Client: The target is a Nitrosopumilus output domain-containing protein from Nitrososphaerota: MDIDDVQIKKALVAFSIEKALLEMGEPVFQKVTEILKNDYNCYVPDCYDHPEYLKRVLADLYGNAHTAIISSIKESLREFSHQTPVQKFLVALE

The starting nanobody, numbered sequentially, is: QVQLQESGGGLVQAGGSLRLSCAASGSSSGFSLMGWYRQAPGKQREFVAISGIRYPYYAGSVKGRFTISRDNAKNTVYLQMNSLEPEDTAVYYCNVFQETRRYWGQGTQVTVSA

Predicted complex (target, then binder):
């Protein structure tokens, strides 16, 4: 299934991030979103254009355990990973 | 099987408000994205708003006037439309995703008179 609408692609990426963080728990979601806002003026939807901010925050907070969060994001986006903007996001995040 | 039931459309004067609802059913895993598109006569269907778990997204033309929200216990998405303009006249379509599969409602007419 190809998604032509840029807004839907951003929303799917944001959904994958939200889902992955909330699976770890509400405290994880709140902490990550707080740091993104405070340190990068970045909200979860903005990570579509700035995957490096998300990667930095996750790695700083969770070290090697951050790879589990990234794996969850990748799995949520598996059906869209062939679309160039989503592929670029996933590559930058890994 | 996914079923969508839209409601809340109608005729309103410019400057008025309407609230659209779309109840979705038929998914044990729930819905990833829920939102709205619209299509005015003679135009292509265009994005209005969509919501993930926590974060909404809006078309530039509706930012500040429209608010999307979800009630996940009811699998229902709402569109609160304020400060309506005649240019908002369109059929509004509920759009939901079950995982990556896209579903459309039948549409509900919104008509904004001058």
């Amino acid at each position: 299934m190809d998604i032509d609408d840029v807004q839907i692609k951003k929303a799917l990426v944001a959904f994958s991030i939200e889902k992955a963080l909330l699976e770890m728990g509400e405290p994880v979601f709140q902490k990550v979103t707080e740091i993104l806002k405070n340190d990068y003026n970045c909200y979860v939807p903005d990570c579509y254009d700035h995957p490096e901010y998300l990667k930095r925050v996750l790695a700083d907070l969770y070290g090697n355990a951050h790879t589990a969060i990234i794996s969850s994001i990748k799995e949520s986006l598996r059906e869209f990973s062939h679309q160039t903007p989503v592929q670029k996001f996933l590559v930058a995040l890994e | 099987q996914v079923q969508l039931q839209e409601s809340g459309g109608g005729l309103v004067q410019a400057g008025g408000s309407l609230r659209l609802s779309c109840a979705a059913s038929g998914s044990s895993s729930g819905f990833s994205l829920m939102g709205w598109y619209r299509q005015a006569p003679g135009k292509q269907r265009e994005f209005v708003a969509i919501s993930g778990i926590r974060y909404p997204y809006y078309a530039g033309s509706v930012k500040g006037r429209f608010t999307i929200s979800r009630d996940n216990a009811k699998n229902t998405v709402y569109l609160q439309m304020n400060s309506l303009e005649p240019e908002d006249t369109a059929v509004y379509y509920c759009n939901v995703f079950q995982e990556t599969r896209r579903y459309w409602g039948q549409g509900t007419q919104v008509t904004v008179s001058a």

Consultant: All structures and effects on binding here are computed predictions, not measurements.

Client: What does L33Y do in the binder's CDR1?

Consultant: It brings a large predicted loss. L33 rests against the target's A11 and L12, and with tyrosine the binder cannot be placed reliably. The larger, more polar ring may not fit this hydrophobic spot.

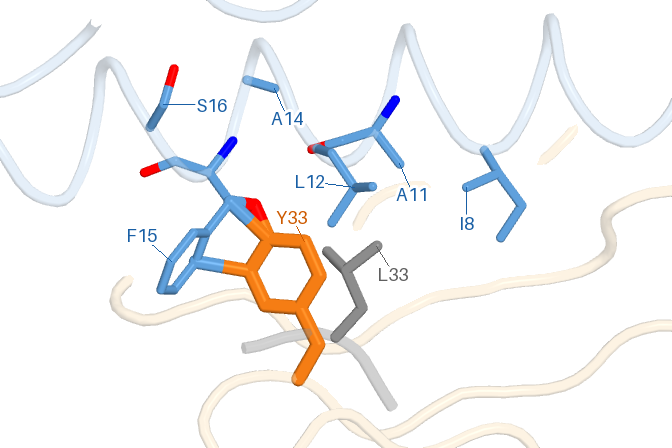
L33Y near target A11, L12 and F15, with the old side chain gray, the new one orange and target residues blue. These views use one predicted model apiece and draw its polar contacts as dashes; the text counts only contacts that most of the models share.

Client: And Y55F, in CDR2?

Consultant: Predicted binding is essentially unchanged, so Y55 stays. Both rings touch target E18, F29, V44 and P45, and phenylalanine adds T33 and Y43. The backbone hydrogen bond to E18 survives, and the hydroxyl appears dispensable.

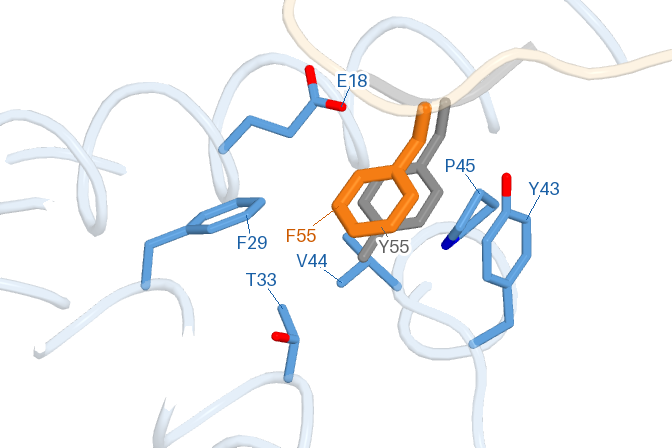
Y55F among target E18, F29, V44 and P45.

Client: What about I50E+I53K+Y57L, all in CDR2?

Consultant: A large predicted loss, with no dependable pose. In the template, our best design so far, I50 touches target I8, I53 lies against F15, E18, K19 and L22, and Y57 covers A11 and P45. Charging two packed positions is plausibly costly, but the edits cannot be separated.

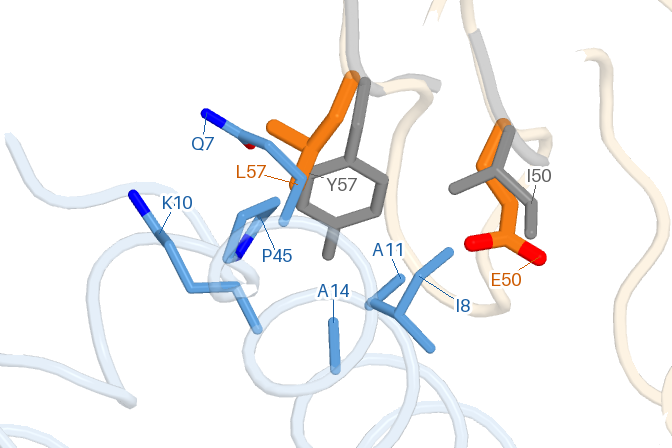
Y57L and I50E, overlaid on the earlier pose, near target I8, A11 and P45.

Client: How does I50P fare?

Consultant: It gives a predicted loss. Position 50 trades target I8 for A11, while binder I53 lets go of target K19 and L22. Proline may distort the start of CDR2, outweighing new contacts elsewhere.

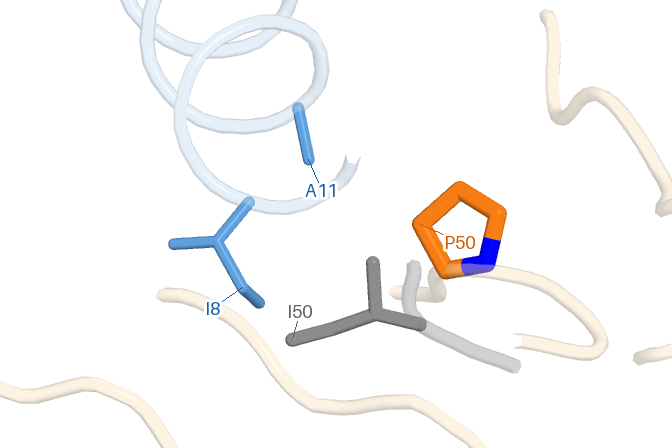
I50P beside target I8 and A11.

Client: What happens with Y57F+F97Y+T100V, spanning CDR2 and CDR3?

Consultant: This mutant shows a predicted gain and becomes the template. F57 keeps target A11 and P45 and adds K10 and A14. Position 97 still touches target I8, and position 100 still meets E79 and F80. Broader nonpolar packing at 57 could help, though no single edit can take the credit.

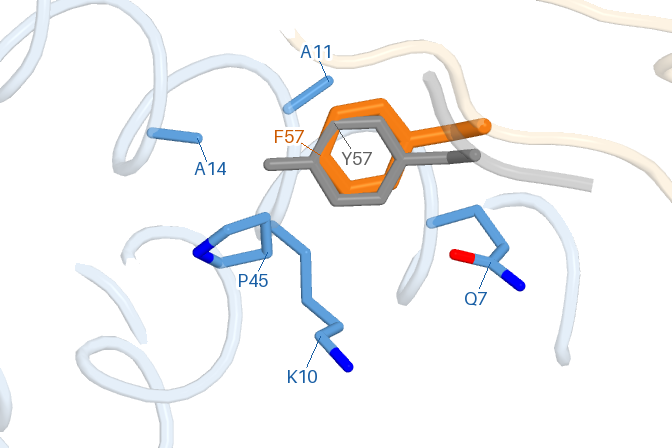
Y57F near target K10, A11, A14 and P45.

Client: And L33Y+F57W+A59M?

Consultant: The predicted loss is large, and the binding arrangement becomes uncertain. Binder L33 and F57, both against target A11, grow bulkier, as does A59, which has no stable contact. L33Y is damaging alone in the starting design, so it may suffice here.

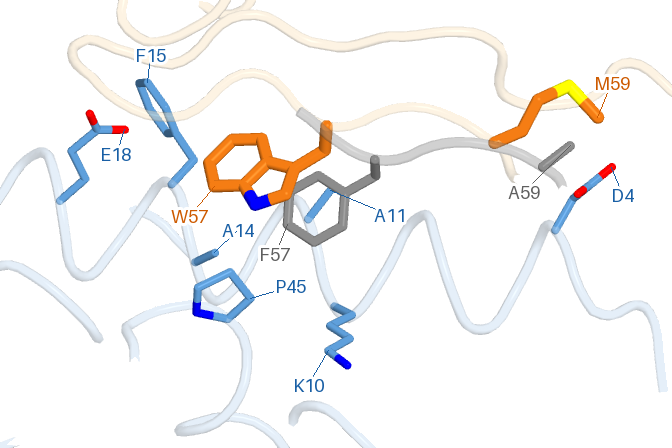
F57W and A59M with target D4, K10, A11 and P45.

Client: What does G30S do in CDR1?

Consultant: It makes no appreciable predicted difference and is not kept. Neither glycine nor serine holds a contact with the target.

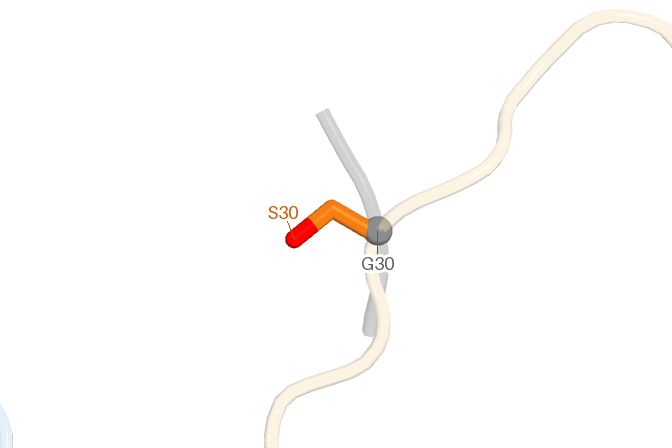
G30S, with no target residue close enough to draw.

Client: And its neighbor, S29F?

Consultant: That yields a predicted gain and joins the template. Position 29 makes no lasting contact either way, but binder F31 now reaches target K19, L22 and E23. The edit may reposition CDR1, offsetting lost contacts such as binder S32 with target F15.

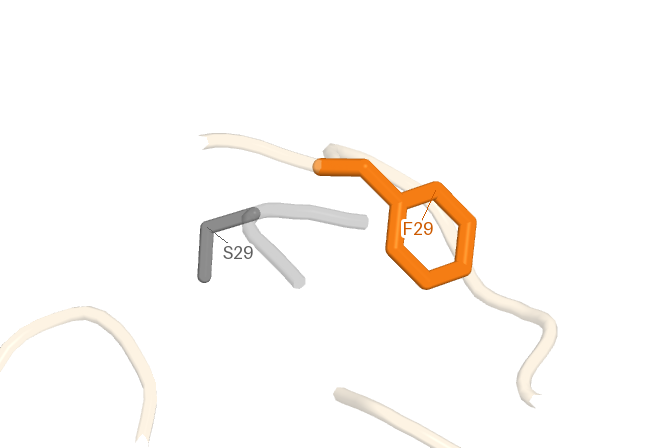
S29F, with no target residue in drawing range.

Client: How about Q98V, in CDR3?

Consultant: Predicted binding stays level, and Q98 remains. Neither side chain engages the target consistently, which may explain the tolerance.

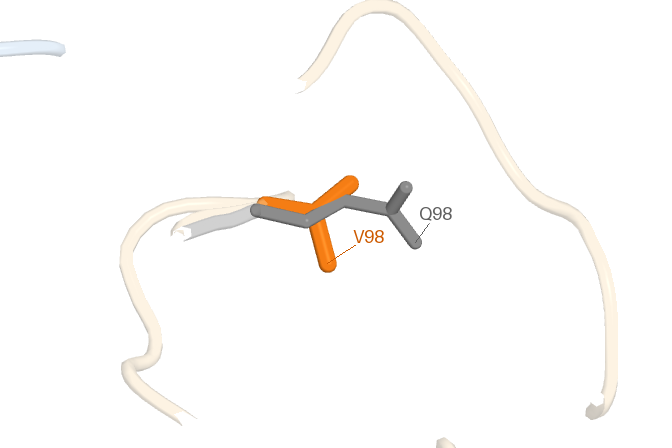
Q98V, with no target residue near enough to show.

Client: What comes of F57M+A59P+Y97L?

Consultant: A large predicted loss. In the current template, Y97 nestles against target L12, F15 and F80 and hydrogen-bonds to the backbone of S76, whereas leucine only grazes I8. Binder M57 keeps phenylalanine's partners, and P59 loses a faint contact with target D4. Removing the ring at 97 is a plausible cause, though not an isolated one.

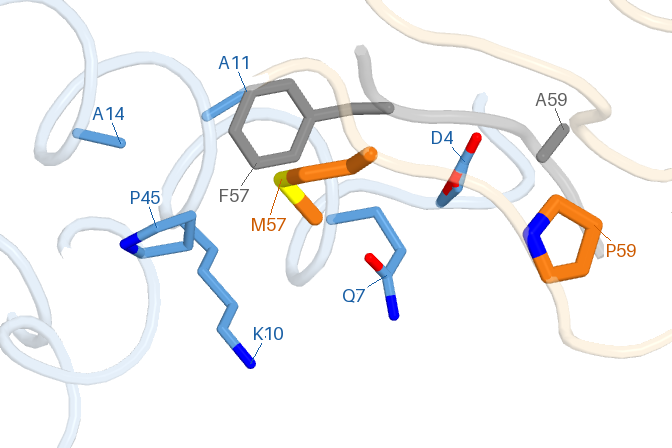
F57M and A59P near target D4, K10, A11 and P45.

Client: What does G30S do on this template?

Consultant: Here it produces a predicted loss. Position 30 still has no stable contact, but binder F31 loses target L22, Y97 loses target F15, and G60 loses its backbone hydrogen bond to target D4. With S29F present, the loop may depend more on glycine's flexibility.

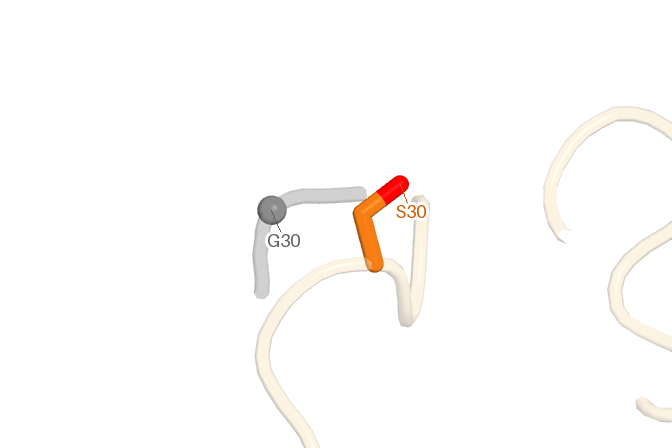
G30S, without any target residue close enough to appear.

Client: And F31K+I53D+Y97M, one edit in each CDR?

Consultant: The mutant suffers a large predicted loss and has no reliable placement. Binder F31, I53 and Y97 all press on target F15, and the first two also share K19 and L22. Charges probably suit this patch poorly, especially aspartate near target E18, and methionine lacks tyrosine's hydroxyl. Their individual shares are unknown.

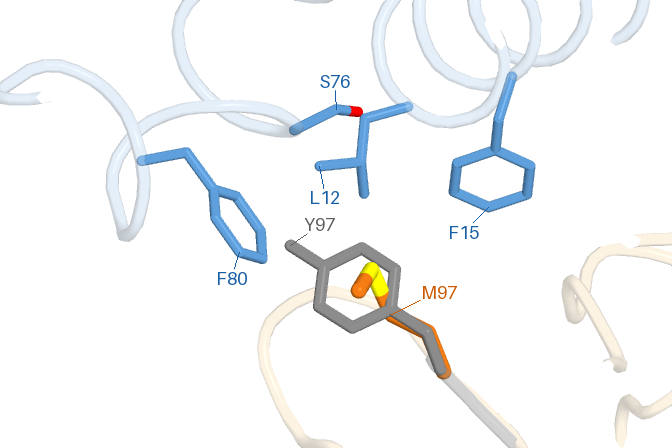
Y97M, overlaid on the earlier pose, with target L12, F15, S76 and F80.

Client: What about S32D+F57L+Y58W?

Consultant: The result is a predicted loss. D32 meets target F15 more fully than serine, L57 retains target K10, A11 and P45, and W58 gives up a marginal contact with target Q7. Binder F31 comes away from target K19, L22 and E23, which may be the real cost, whichever edit causes it.

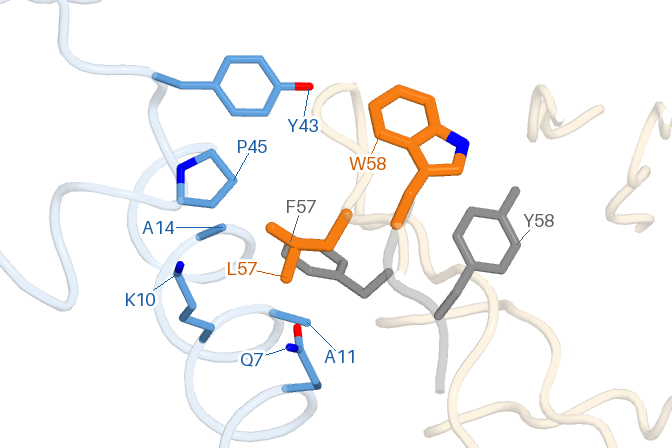
F57L and Y58W near target Q7, K10, A11 and P45.

Client: How does G52I+F57N+Y97F compare?

Consultant: It shows a predicted loss, and the pose shifts. In CDR2, G52 only brushes target E18, while I52 lies against A11, A14 and F15. N57 hydrogen-bonds to target Q7 but leaves K10 and A11. F97, lacking the hydroxyl, loses the bond to target S76, and binder F31 again loses contacts. The new packing apparently cannot compensate.

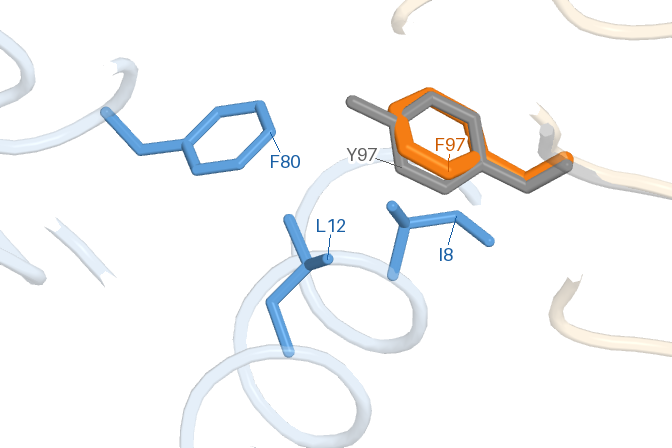
Y97F with target I8, L12 and F80, the old binder overlaid on the new pose.

Client: And Y55M?

Consultant: This single edit causes a large predicted loss. Methionine keeps target E18 and P45, even gaining a backbone hydrogen bond to E18, but loses V44. Binder F31 also slips off target L22 and E23. Since phenylalanine is tolerated in the starting design, a flat aromatic ring seems to be what matters.

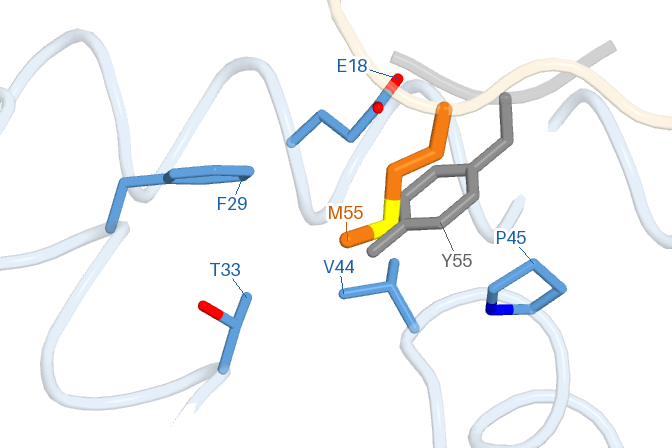
Y55M among target E18, F29, V44 and P45.

Client: What does Y58R do in CDR2?

Consultant: It leads to a predicted loss. Both side chains merely skim target Q7, so local contacts do not explain it. Elsewhere, binder I50 loses target I8, while binder L33 gains target A11.

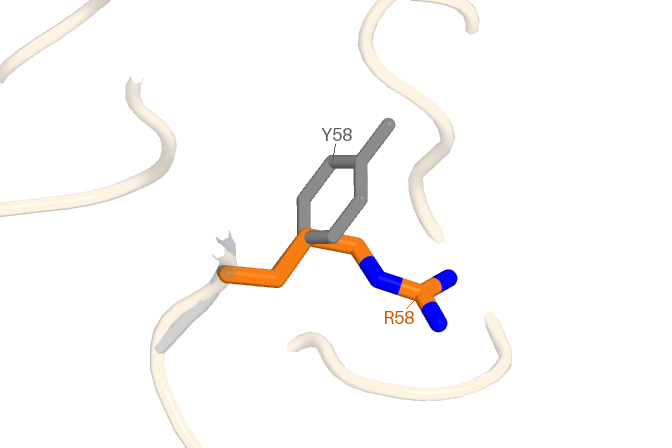
Y58R, with no target residue within drawing distance.

Client: And P56T, in the same loop?

Consultant: It delivers a predicted gain and is kept. Neither residue contacts the target steadily, so the contacts offer no explanation. Replacing proline might let the neighboring Y55 and F57 settle more comfortably.

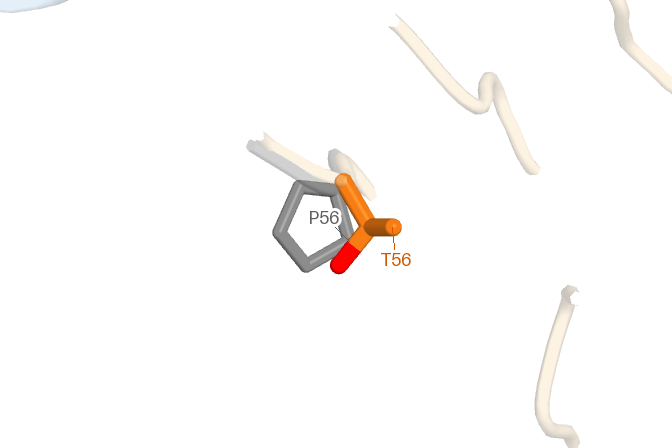
P56T, with no target residue near enough to draw.

Client: Which design is best overall?

Consultant: S29F+P56T+Y57F+F97Y+T100V, a large predicted gain over the start with a confidently modelled interface: QVQLQESGGGLVQAGGSLRLSCAASGSSFGFSLMGWYRQAPGKQREFVAISGIRYTFYAGSVKGRFTISRDNAKNTVYLQMNSLEPEDTAVYYCNVYQEVRRYWGQGTQVTVSA

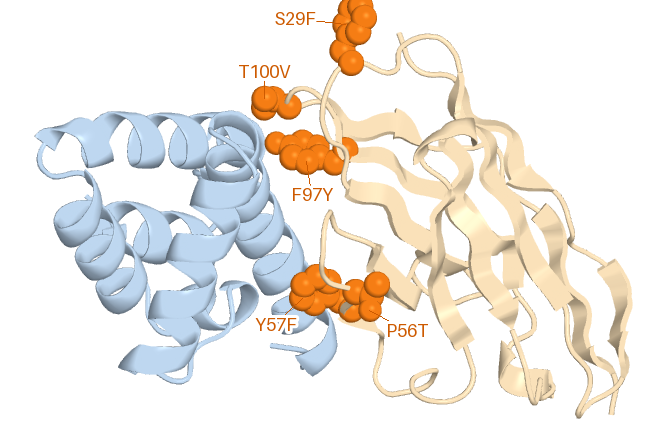
The whole final complex, with the target pale blue, the binder pale orange and side chains that differ from the start as orange spheres.

Client: So what does this target want from a binder?

Consultant: The predictions favor hydrophobic and aromatic cover for its helices. Binder F31 and I53 cover target F15, K19 and L22, while aliphatic L33 and I50 meet target L12 and I8, respectively. Position 55 appears to need an aromatic ring against target V44 and P45, and F57 suits target K10, A11 and P45. Tyrosine at 97 combines packing on target L12, F15 and F80 with a hydrogen bond to the S76 backbone.

Around these, binder V100 touches target R78 and E79, and framework F47 meets target D4, Q7 and I8. The backbones of binder I53 and R54 hydrogen-bond to target E18, and R54 forms a salt bridge with target E26, though no mutant tests that bridge.

Away from direct contact, the predictions favor binder F29 with G30, threonine at 56, and tyrosine over arginine at 58. They disfavor tyrosine at 33, proline at 50 and methionine at 55. Charges at 31, 50 and 53 also look best avoided, although that evidence comes only from combined edits.